Nanobody variants against a Streptomycetaceae anti-anti-sigma factor

Target sequence (possibly one domain of the protein): MSQVSFAVRRGGGGAGPVVLALTGDIDRDESVVLAEAAASVGEGDRDLRVDLSGVRFMDSSGLHFLVALRNEAEARGARFSLSGVRPQAARLVRLVGLEDFLGLPPETRSA

Starting nanobody, numbered sequentially along the chain: QVQLVESGGGLVQAGGSLRLSCTASGYSLDDVLLAWYRQAPGKERELVAAIFIDDLDFYADSVKGRFTISRDNTKNTVSLQMDSLKPEDTAVYYCNARTYSDKNIPMKDFWGQGTQVTVSS

Predicted structure:
């Protein structure tokens, strides 16, 4: 039984990025849902934004998913971005060293 | 006991090639995220390349097109082919394996002891 769901938003008139919003916990059991999500956004010339605001936990399966989407977007000439990355997911991305690759901002800035 | 052992480091002239190898004992590498990291003197350890169980790979921008990561599950080995080497590739290279986890099973993280790569100009 899936513990994650997704929604795809495509702006009116074809403008702006396609937004893939994920909600729930991502682990190895979610591979089917994640494959469906990837297929739903894998076409066209539009940029891709993945909204992780509903994701409180992910493991290496989540990293695999994000890397695959980033590679596919780049291959079709589209930009990839993340939004709403929560602390646990951000920590995992930084632990592996993917922050620049996936476009995660630095932890802290001082003025 | 899980051990990751790197080999294949050494001294090479710029433009040359090396192949690093990492073999595991006490654990199967067929269900982990495998990666190579490097650390140059005075710098932080940085990701070089990684490969998932299904052979999806990624590379740091600084090595893309020059380095190739691969795995051989029958020999319990991950390798890094390094071509067109530059002096800035000089570093200690570390093999890393990370298990998958969920909310109930913590991730385990295994490191090798490192192998030196020195690229002279």
């Amino acid at each position: 039984m899936s513990q994650v769901s997704f929604a795809v938003r495509r702006g009116g008139g074809g403008a702006g990025p396609v937004v893939l919003a994920l909600t729930g916990d991502i682990d190895r059991d979610e591979s089917v849902v994640l494959a469906e999500a990837a297929a739903s956004v894998g076409e066209g010339d539009r940029d891709l934004r993945v909204d992780l605001s509903g994701v409180r936990f992910m493991d290496s399966s989540g990293l695999h998913f994000l890397v695959a989407l980033r590679n596919e977007a780049e291959a079709r000439g589209a930009r990839f971005s993340l939004s709403g990355v929560r602390p646990q997911a951000a920590r995992l991305v930084r632990l592996v060293g993917l922050e620049d690759f996936l476009g995660l901002p630095p932890e802290t800035r001082s003025a | 006991q899980v051990q990751l052992v790197e080999s294949g480091g050494g001294l090479v002239q710029a433009g040359g090639s090396l192949r690093l190898s990492c073999t595991a004992s006490g654990y199967s590498l067929d269900d982990v995220l495998l990666a190579w990291y490097r650390q140059a003197p005075g710098k932080e350890r940085e990701l070089v390349a990684a490969i998932f169980i299904d052979d999806l790979d990624f590379y740091a921008d600084s090595v893309k097109g020059r380095f190739t990561i691969s795995r051989d599950n029958t020999k319990n080995t991950v390798s890094l082919q390094m071509d067109s080497l530059k002096p800035e590739d000089t570093a200690v290279y570390y093999c890393n394996a990370r298990t998958y986890s969920d909310k109930n099973i913590p991730m385990k993280d295994f490191w090798g002891q490192g192998t030196q790569v020195t690229v002279s100009s």

All structures and binding effects described here were computed, and none was measured.

1. Y100F removed the hydroxyl from the nanobody's CDR3 Tyr100, which lay against target Arg28 and Ser60. Predicted binding was essentially unchanged. Phe100 stayed on Ser60 and exchanged Arg28 for target Leu63 and Leu92. The more hydrophobic contacts apparently only offset what was lost, and the starting design remained the parent.

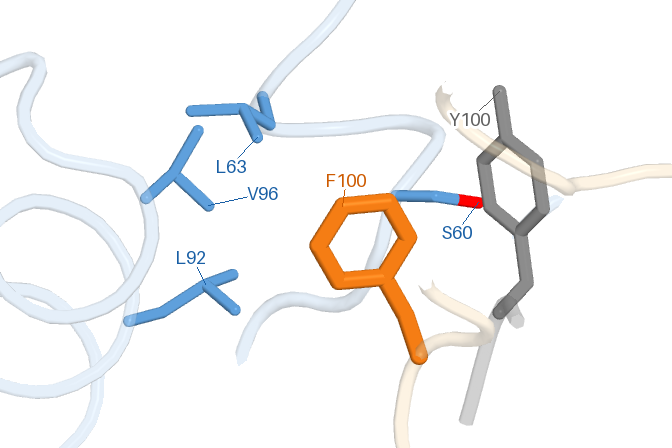
Y100F near target Ser60, Leu63, Leu92 and Val96, with the old binder laid onto the new pose, the old side chain gray, the new one orange and target residues blue. The close-ups each come from a single predicted structure, whose polar contacts are dashed; only those that persist from model to model count as bonds in the text.

2. D31W/F52S changed CDR1 Asp31, which formed a salt bridge with target Arg28, and CDR2 Phe52, which rested on target Leu63, His64 and Val67. The variant ranked far worse and was dropped. No reliable pose emerged. Tryptophan cannot form the salt bridge and serine cannot cover a hydrophobic helix face, so either edit could have been responsible.

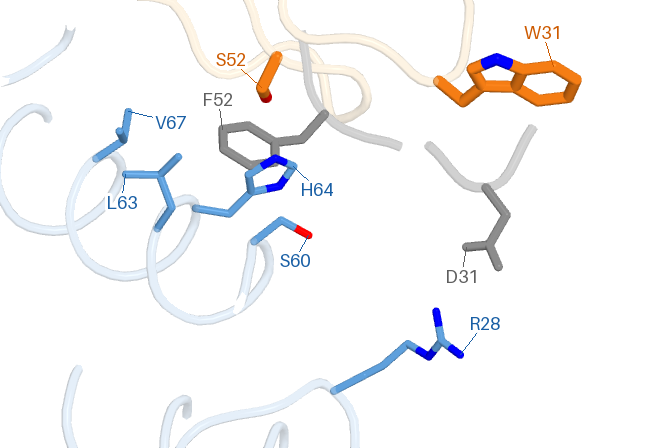
D31W/F52S with target Arg28, Ser60, Leu63, His64 and Val67.

3. L33V/R98G/D102M involved CDR1 Leu33, which grazed target Ser60 and Val96, and two CDR3 residues: Arg98, against Val96, and Asp102, against the similarly charged target Asp27. Predicted affinity fell sharply, and the parent stayed. The complex could not be modelled with confidence. Any relief of charge repulsion may have been outweighed by shrinking the side chains around Val96.

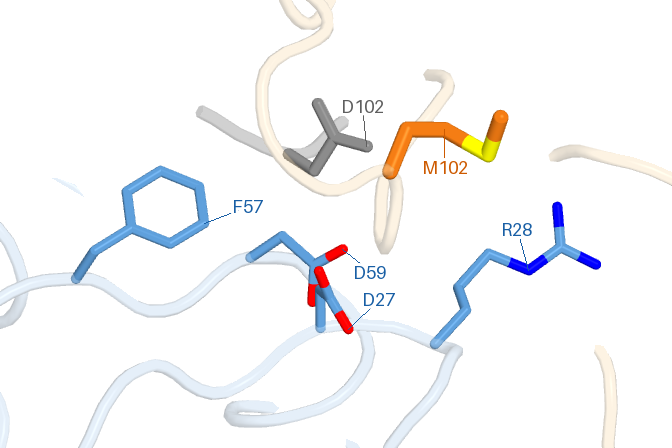
D102M near target Asp27, Arg28, Phe57 and Asp59, with the variant laid onto the parent's pose.

4. F52V/S101Y replaced the Phe52 ring on target Leu63, His64 and Val67, along with CDR3 Ser101, at the fringe of target Asp27, Phe57 and Asp59. This variant was expected to be a much weaker binder and was set aside. Its placement was uncertain. Valine might have been too short to reach across the helix, or tyrosine too bulky beside the target's loops.

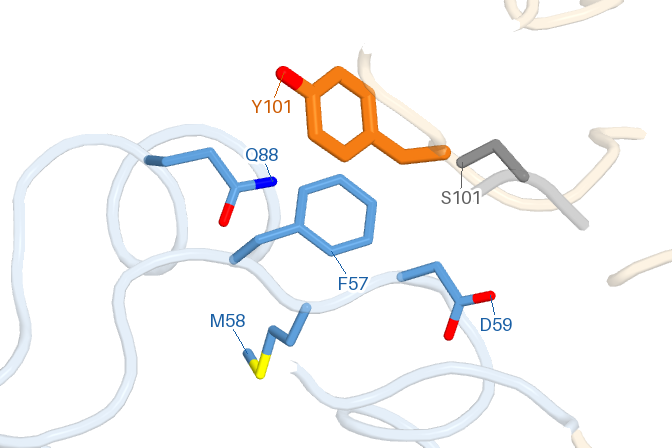
S101Y near target Phe57, Met58, Asp59 and Gln88, with the variant laid onto the parent's pose.

5. F58L altered CDR2 Phe58, which sat on a hydrophobic patch formed by target Val67, Leu98 and Phe101. Predicted binding was stronger, and the variant became the parent. Leu58 touched the same residues, so the contacts alone did not explain the gain. A smaller, more flexible hydrophobic side chain may have fitted the patch more comfortably than a flat ring.

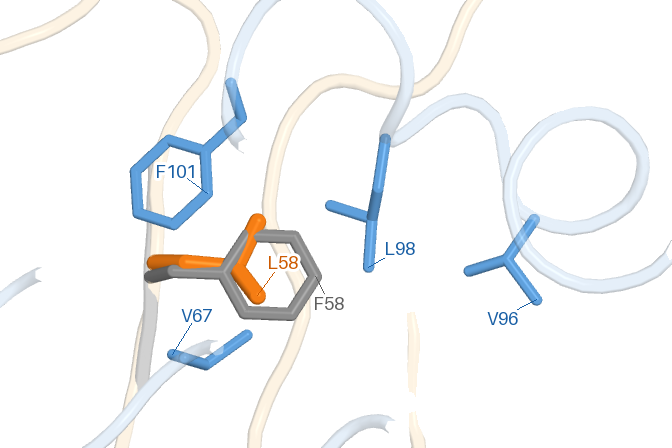
F58L with target Val67, Val96, Leu98 and Phe101.

6. L56R put a positive charge at CDR2 Leu56, which lay along target His64, Val67 and Ala68. The variant ranked far below the parent and was discarded. It had no dependable pose. As the only edit, it showed that this position was sensitive, probably because a long, charged side chain made a poor cover for the largely nonpolar helix surface.

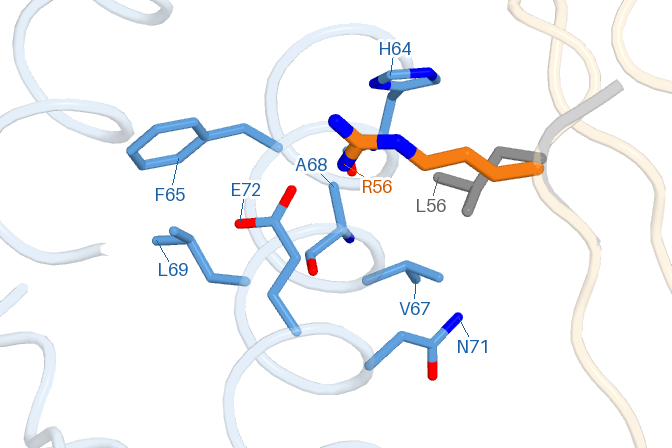
L56R beside target His64, Val67, Ala68, Asn71 and Glu72, with the variant laid onto the parent's pose.

7. Y59V/R98W/Y100F combined edits at CDR2 Tyr59, marginally in contact with target Phe101, at Arg98, on target Val96, and at Tyr100, on target Arg28 and Ser60. Predicted affinity rose, and all three edits were carried forward. Trp98 covered target Leu95 as well as Val96, Phe100 met Ser60 and target Leu63, and Val59 remained peripheral. Nanobody Asp102 no longer sat near the negative charge of target Asp27, although nanobody Asp61 approached that of target Glu74 and framework Tyr37 stopped packing against Val96. Y100F alone had been neutral earlier, so the indole on exposed hydrophobic residues was a plausible source of the gain, but it was never tested separately.

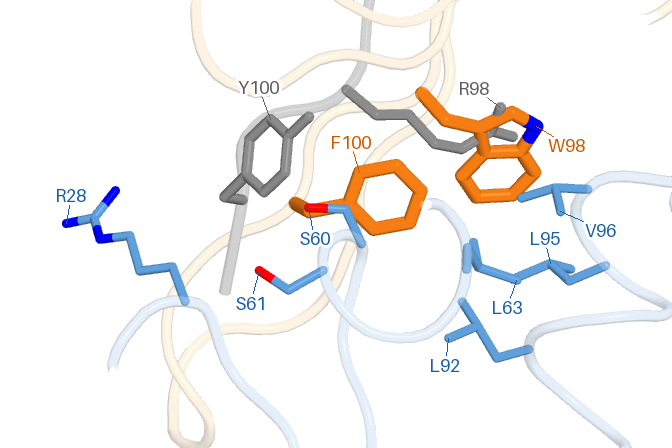
R98W/Y100F with target Arg28, Ser60, Leu63, Leu92, Leu95 and Val96.

8. F52N/L58G/M107L changed Phe52, on target Leu63, His64 and Val67; Leu58, on target Val67, Leu98 and Phe101; and CDR3 Met107, on target Leu92 and Leu95. Predicted binding was much weaker, so the parent was kept. No convincing complex was obtained. Asparagine and glycine together would have stripped much of the hydrophobic cover from Val67, which seemed a likelier cause than the conservative edit at 107.

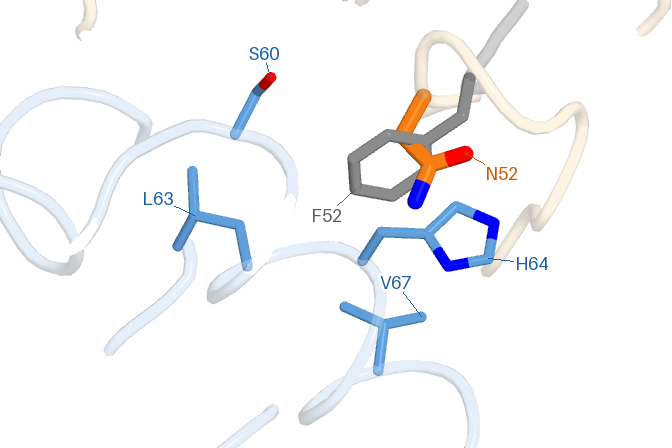
F52N near target Ser60, Leu63, His64 and Val67, with the variant laid onto the parent's pose.

9. K103I/P106G replaced CDR3 Lys103 and Pro106, neither of which held a lasting target contact in this parent. The variant ranked better and took over as the parent. Ile103 settled against target Ser60 and Leu92, while Gly106 just brushed target Leu95. Nanobody Tyr37 regained its packing on target Val96, and nanobody Asp61 was no longer close to target Glu74. Isoleucine probably added useful nonpolar surface, and glycine may have freed the loop to deliver it, though their shares could not be separated.

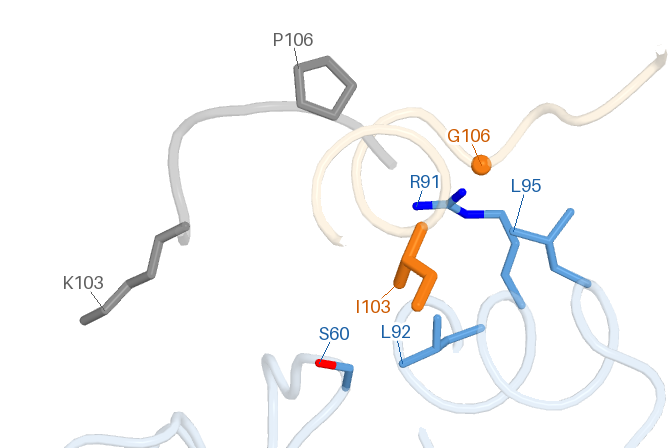
K103I/P106G near target Ser60, Arg91, Leu92 and Leu95, with the old binder laid onto the new pose.

10. L33I/L58F/G106D edited Leu33, now resting on target Val96; Leu58, on target Val67, Leu98 and Phe101; and Gly106, at the edge of target Leu95. Predicted affinity dropped steeply, and none of the edits was retained. Ile33 left Val96 and only grazed target Leu63, Phe58 kept Leu98 and Phe101 but lost Val67, and Asp106 found no stable partner. A salt bridge between nanobody Asp61 and target Arg70 also disappeared. The losses at both valines suggested that side-chain shape mattered even among hydrophobic residues.

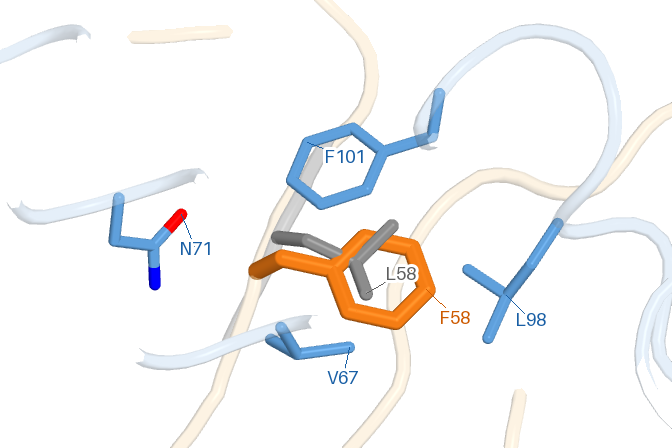
L58F with target Val67, Asn71, Leu98 and Phe101.

11. F52H/L58Y placed more polar rings at Phe52, which covered target Leu63, His64 and Val67, and Leu58, which covered target Val67, Leu98 and Phe101. The result was expected to bind far more weakly and was not taken further. The pose was too uncertain to read contacts from. Burying ring nitrogens or a hydroxyl without hydrogen-bond partners could have been costly at either site.

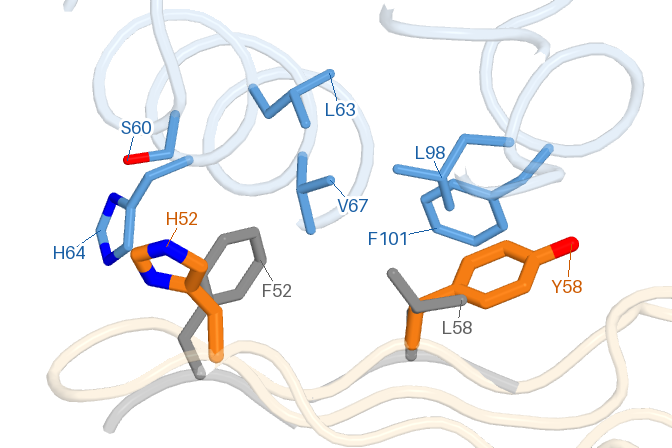
F52H/L58Y near target Leu63, His64, Val67, Leu98 and Phe101, with the variant laid onto the parent's pose.

12. N104E/G106W changed CDR3 Asn104 and Gly106, which lightly touched target Phe57 and Leu95, respectively. Predicted binding was weaker, and the parent stood. Neither new side chain made a persistent contact, and nanobody Ile103 lost target Leu92. The added charge or bulk may have reshaped the loop and pulled its hydrophobic contact away.

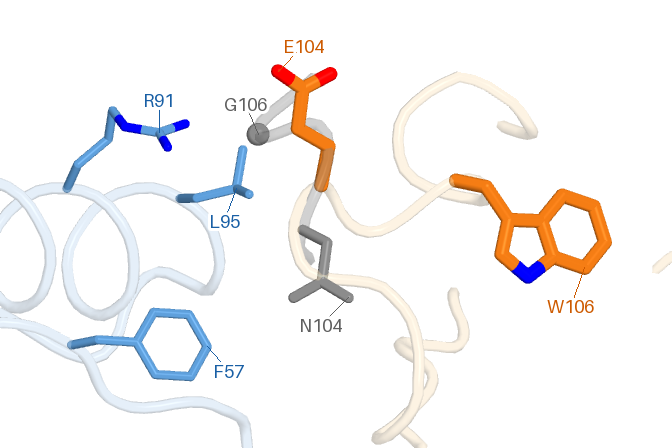
N104E/G106W with target Phe57, Arg91 and Leu95.

13. V32P/D57K/V59A involved CDR1 Val32, against target Ser60; CDR2 Asp57, whose backbone hydrogen-bonded to target Asn71; and Val59, on the margin of target Phe101. The variant ranked about level with the parent, which was retained. Pro32 gave up the Ser60 contact, Lys57 kept the hydrogen bond, and Ala59 stayed marginal. A bond made through the backbone need not depend on the side chain, which probably explained why the charge reversal was tolerated.

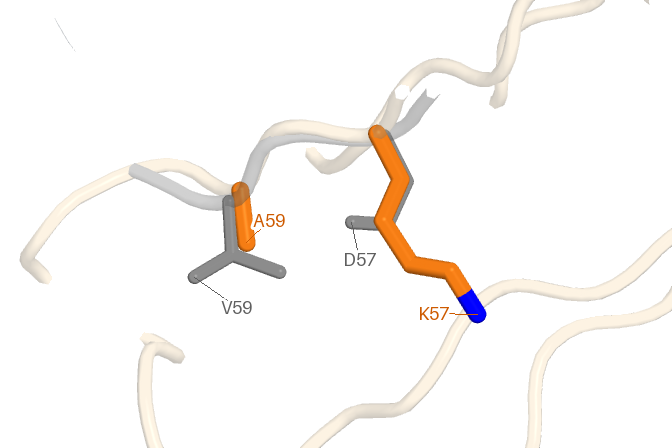
D57K/V59A, with no target residue close enough to be drawn.

14. L56Y/L58F/W98L exchanged Leu56, on target His64, Val67 and Ala68; Leu58, on target Val67, Leu98 and Phe101; and Trp98, on target Leu95 and Val96. Predicted affinity fell a long way, and the variant was dropped. The nanobody shifted on the target: Tyr56 lost Val67 and the new leucine at 98 lost Val96, while Phe58 kept that position's partners. Nanobody Met107 took over target Leu92 from Ile103. Larger rings in CDR2 and a smaller side chain in CDR3 may together have unseated the interface.

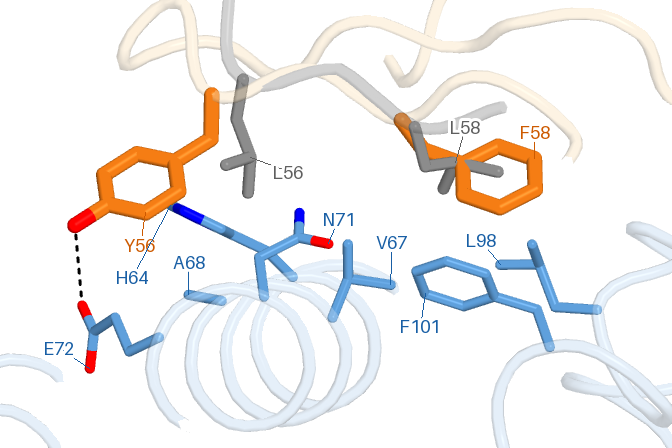
L56Y/L58F with target His64, Val67, Ala68, Asn71, Leu98 and Phe101.

15. D54E added a methylene to CDR2 Asp54, which hydrogen-bonded to target His64 and lay against it. The variant ranked far worse, leaving the parent in place. No trustworthy pose was found. Because the charge was unchanged, the likely problem was reach, with the longer side chain unable to position its carboxylate at the histidine.

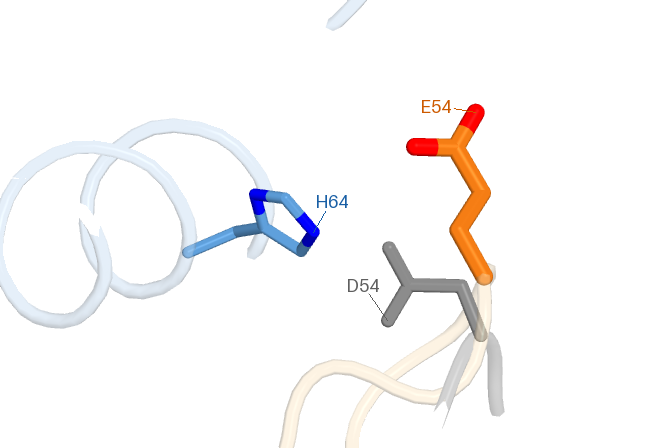
D54E with target His64.

16. F52V/D54N/D102R replaced Phe52, on target Leu63, His64 and Val67; Asp54, bonded to His64; and Asp102, which now only skimmed target Leu95. A much weaker binder was predicted, and the edits were discarded. The binding mode was unresolved. Two of them disturbed the surroundings of His64, a plausible cause, although a contribution from Arg102 could not be excluded.

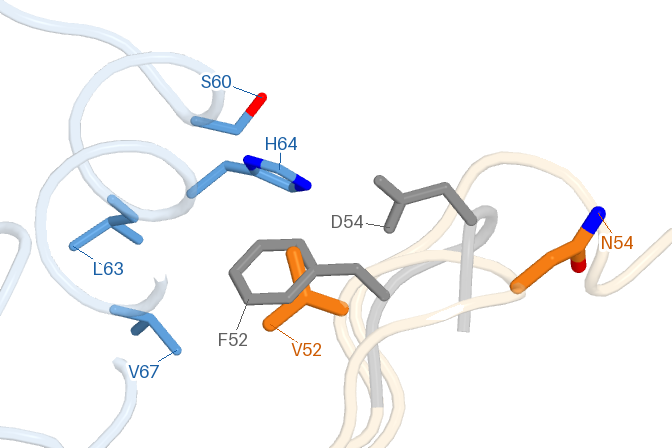
F52V/D54N near target Ser60, Leu63, His64 and Val67, with the variant laid onto the parent's pose.

17. V32I/F52Y slightly enlarged Val32, against target Ser60, and Phe52, against target Leu63, His64 and Val67. Predicted binding was far weaker, and the parent was unchanged. The variant could not be placed reliably. Position 32 had accepted proline in variant 13, which pointed toward the Tyr52 hydroxyl as a poor fit, though crowding by Ile32 remained possible.

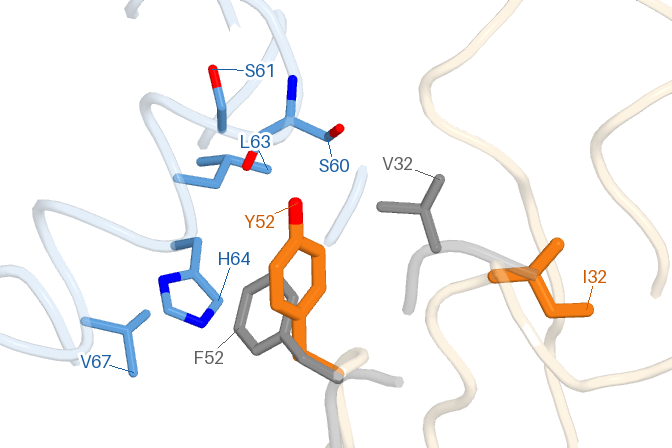
V32I/F52Y near target Ser60, Ser61, Leu63, His64 and Val67, with the variant laid onto the parent's pose.

Variant 9 was the best overall. It carried F58L/Y59V/R98W/Y100F/K103I/P106G, ranked far better than the starting nanobody and had a confidently predicted interface.

Final sequence: QVQLVESGGGLVQAGGSLRLSCTASGYSLDDVLLAWYRQAPGKERELVAAIFIDDLDLVADSVKGRFTISRDNTKNTVSLQMDSLKPEDTAVYYCNAWTFSDINIGMKDFWGQGTQVTVSS

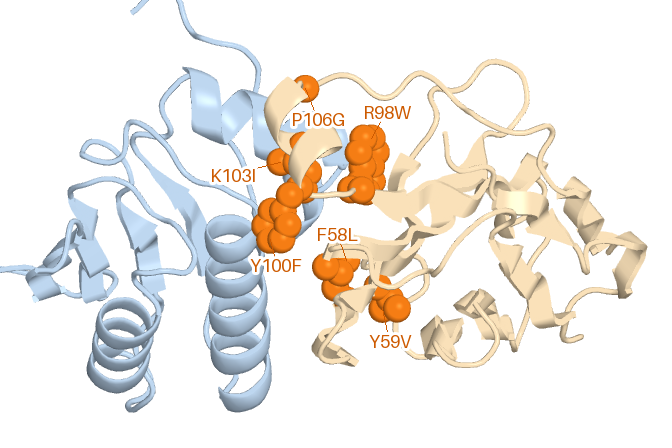
The whole final complex, with the target pale blue, the nanobody pale orange and the side chains that differ from the start as orange spheres.

The predictions favored close-fitting hydrophobic cover on two stretches of the target. On the helix bearing Leu63, His64, Val67 and Ala68, they favored nanobody Phe52 and Leu56, with the short carboxylate of Asp54 bonding to His64. Every variant that replaced Phe52 ranked far worse, although each also carried other edits. At nanobody position 58, leucine was preferred to phenylalanine for bridging target Val67, Leu98 and Phe101.

On the stretch from target Leu92 to Leu98, the favored design placed Trp98 over Leu95 and Val96, Ile103 against Leu92, Leu33 on Val96, and framework Leu47 on Gly97 and Leu98. Nanobody Tyr37 both packed against Val96 and hydrogen-bonded to its backbone, while Phe100 and Val32 met target Ser60. Polar contacts completed the interface: the backbone of nanobody residue 57 bonded to target Asn71, and framework Asp61 and Lys64 paired with target Arg70 and Glu74, respectively.

The predictions argued most directly against arginine at nanobody position 56 and glutamate at 54. From combined edits, they also discouraged smaller or more polar residues at 52, glycine or aromatic rings at 58, smaller side chains at 33 and 98, and bulk or charge at 104 and 106. Positions 32, 57 and 59 appeared to allow the most freedom.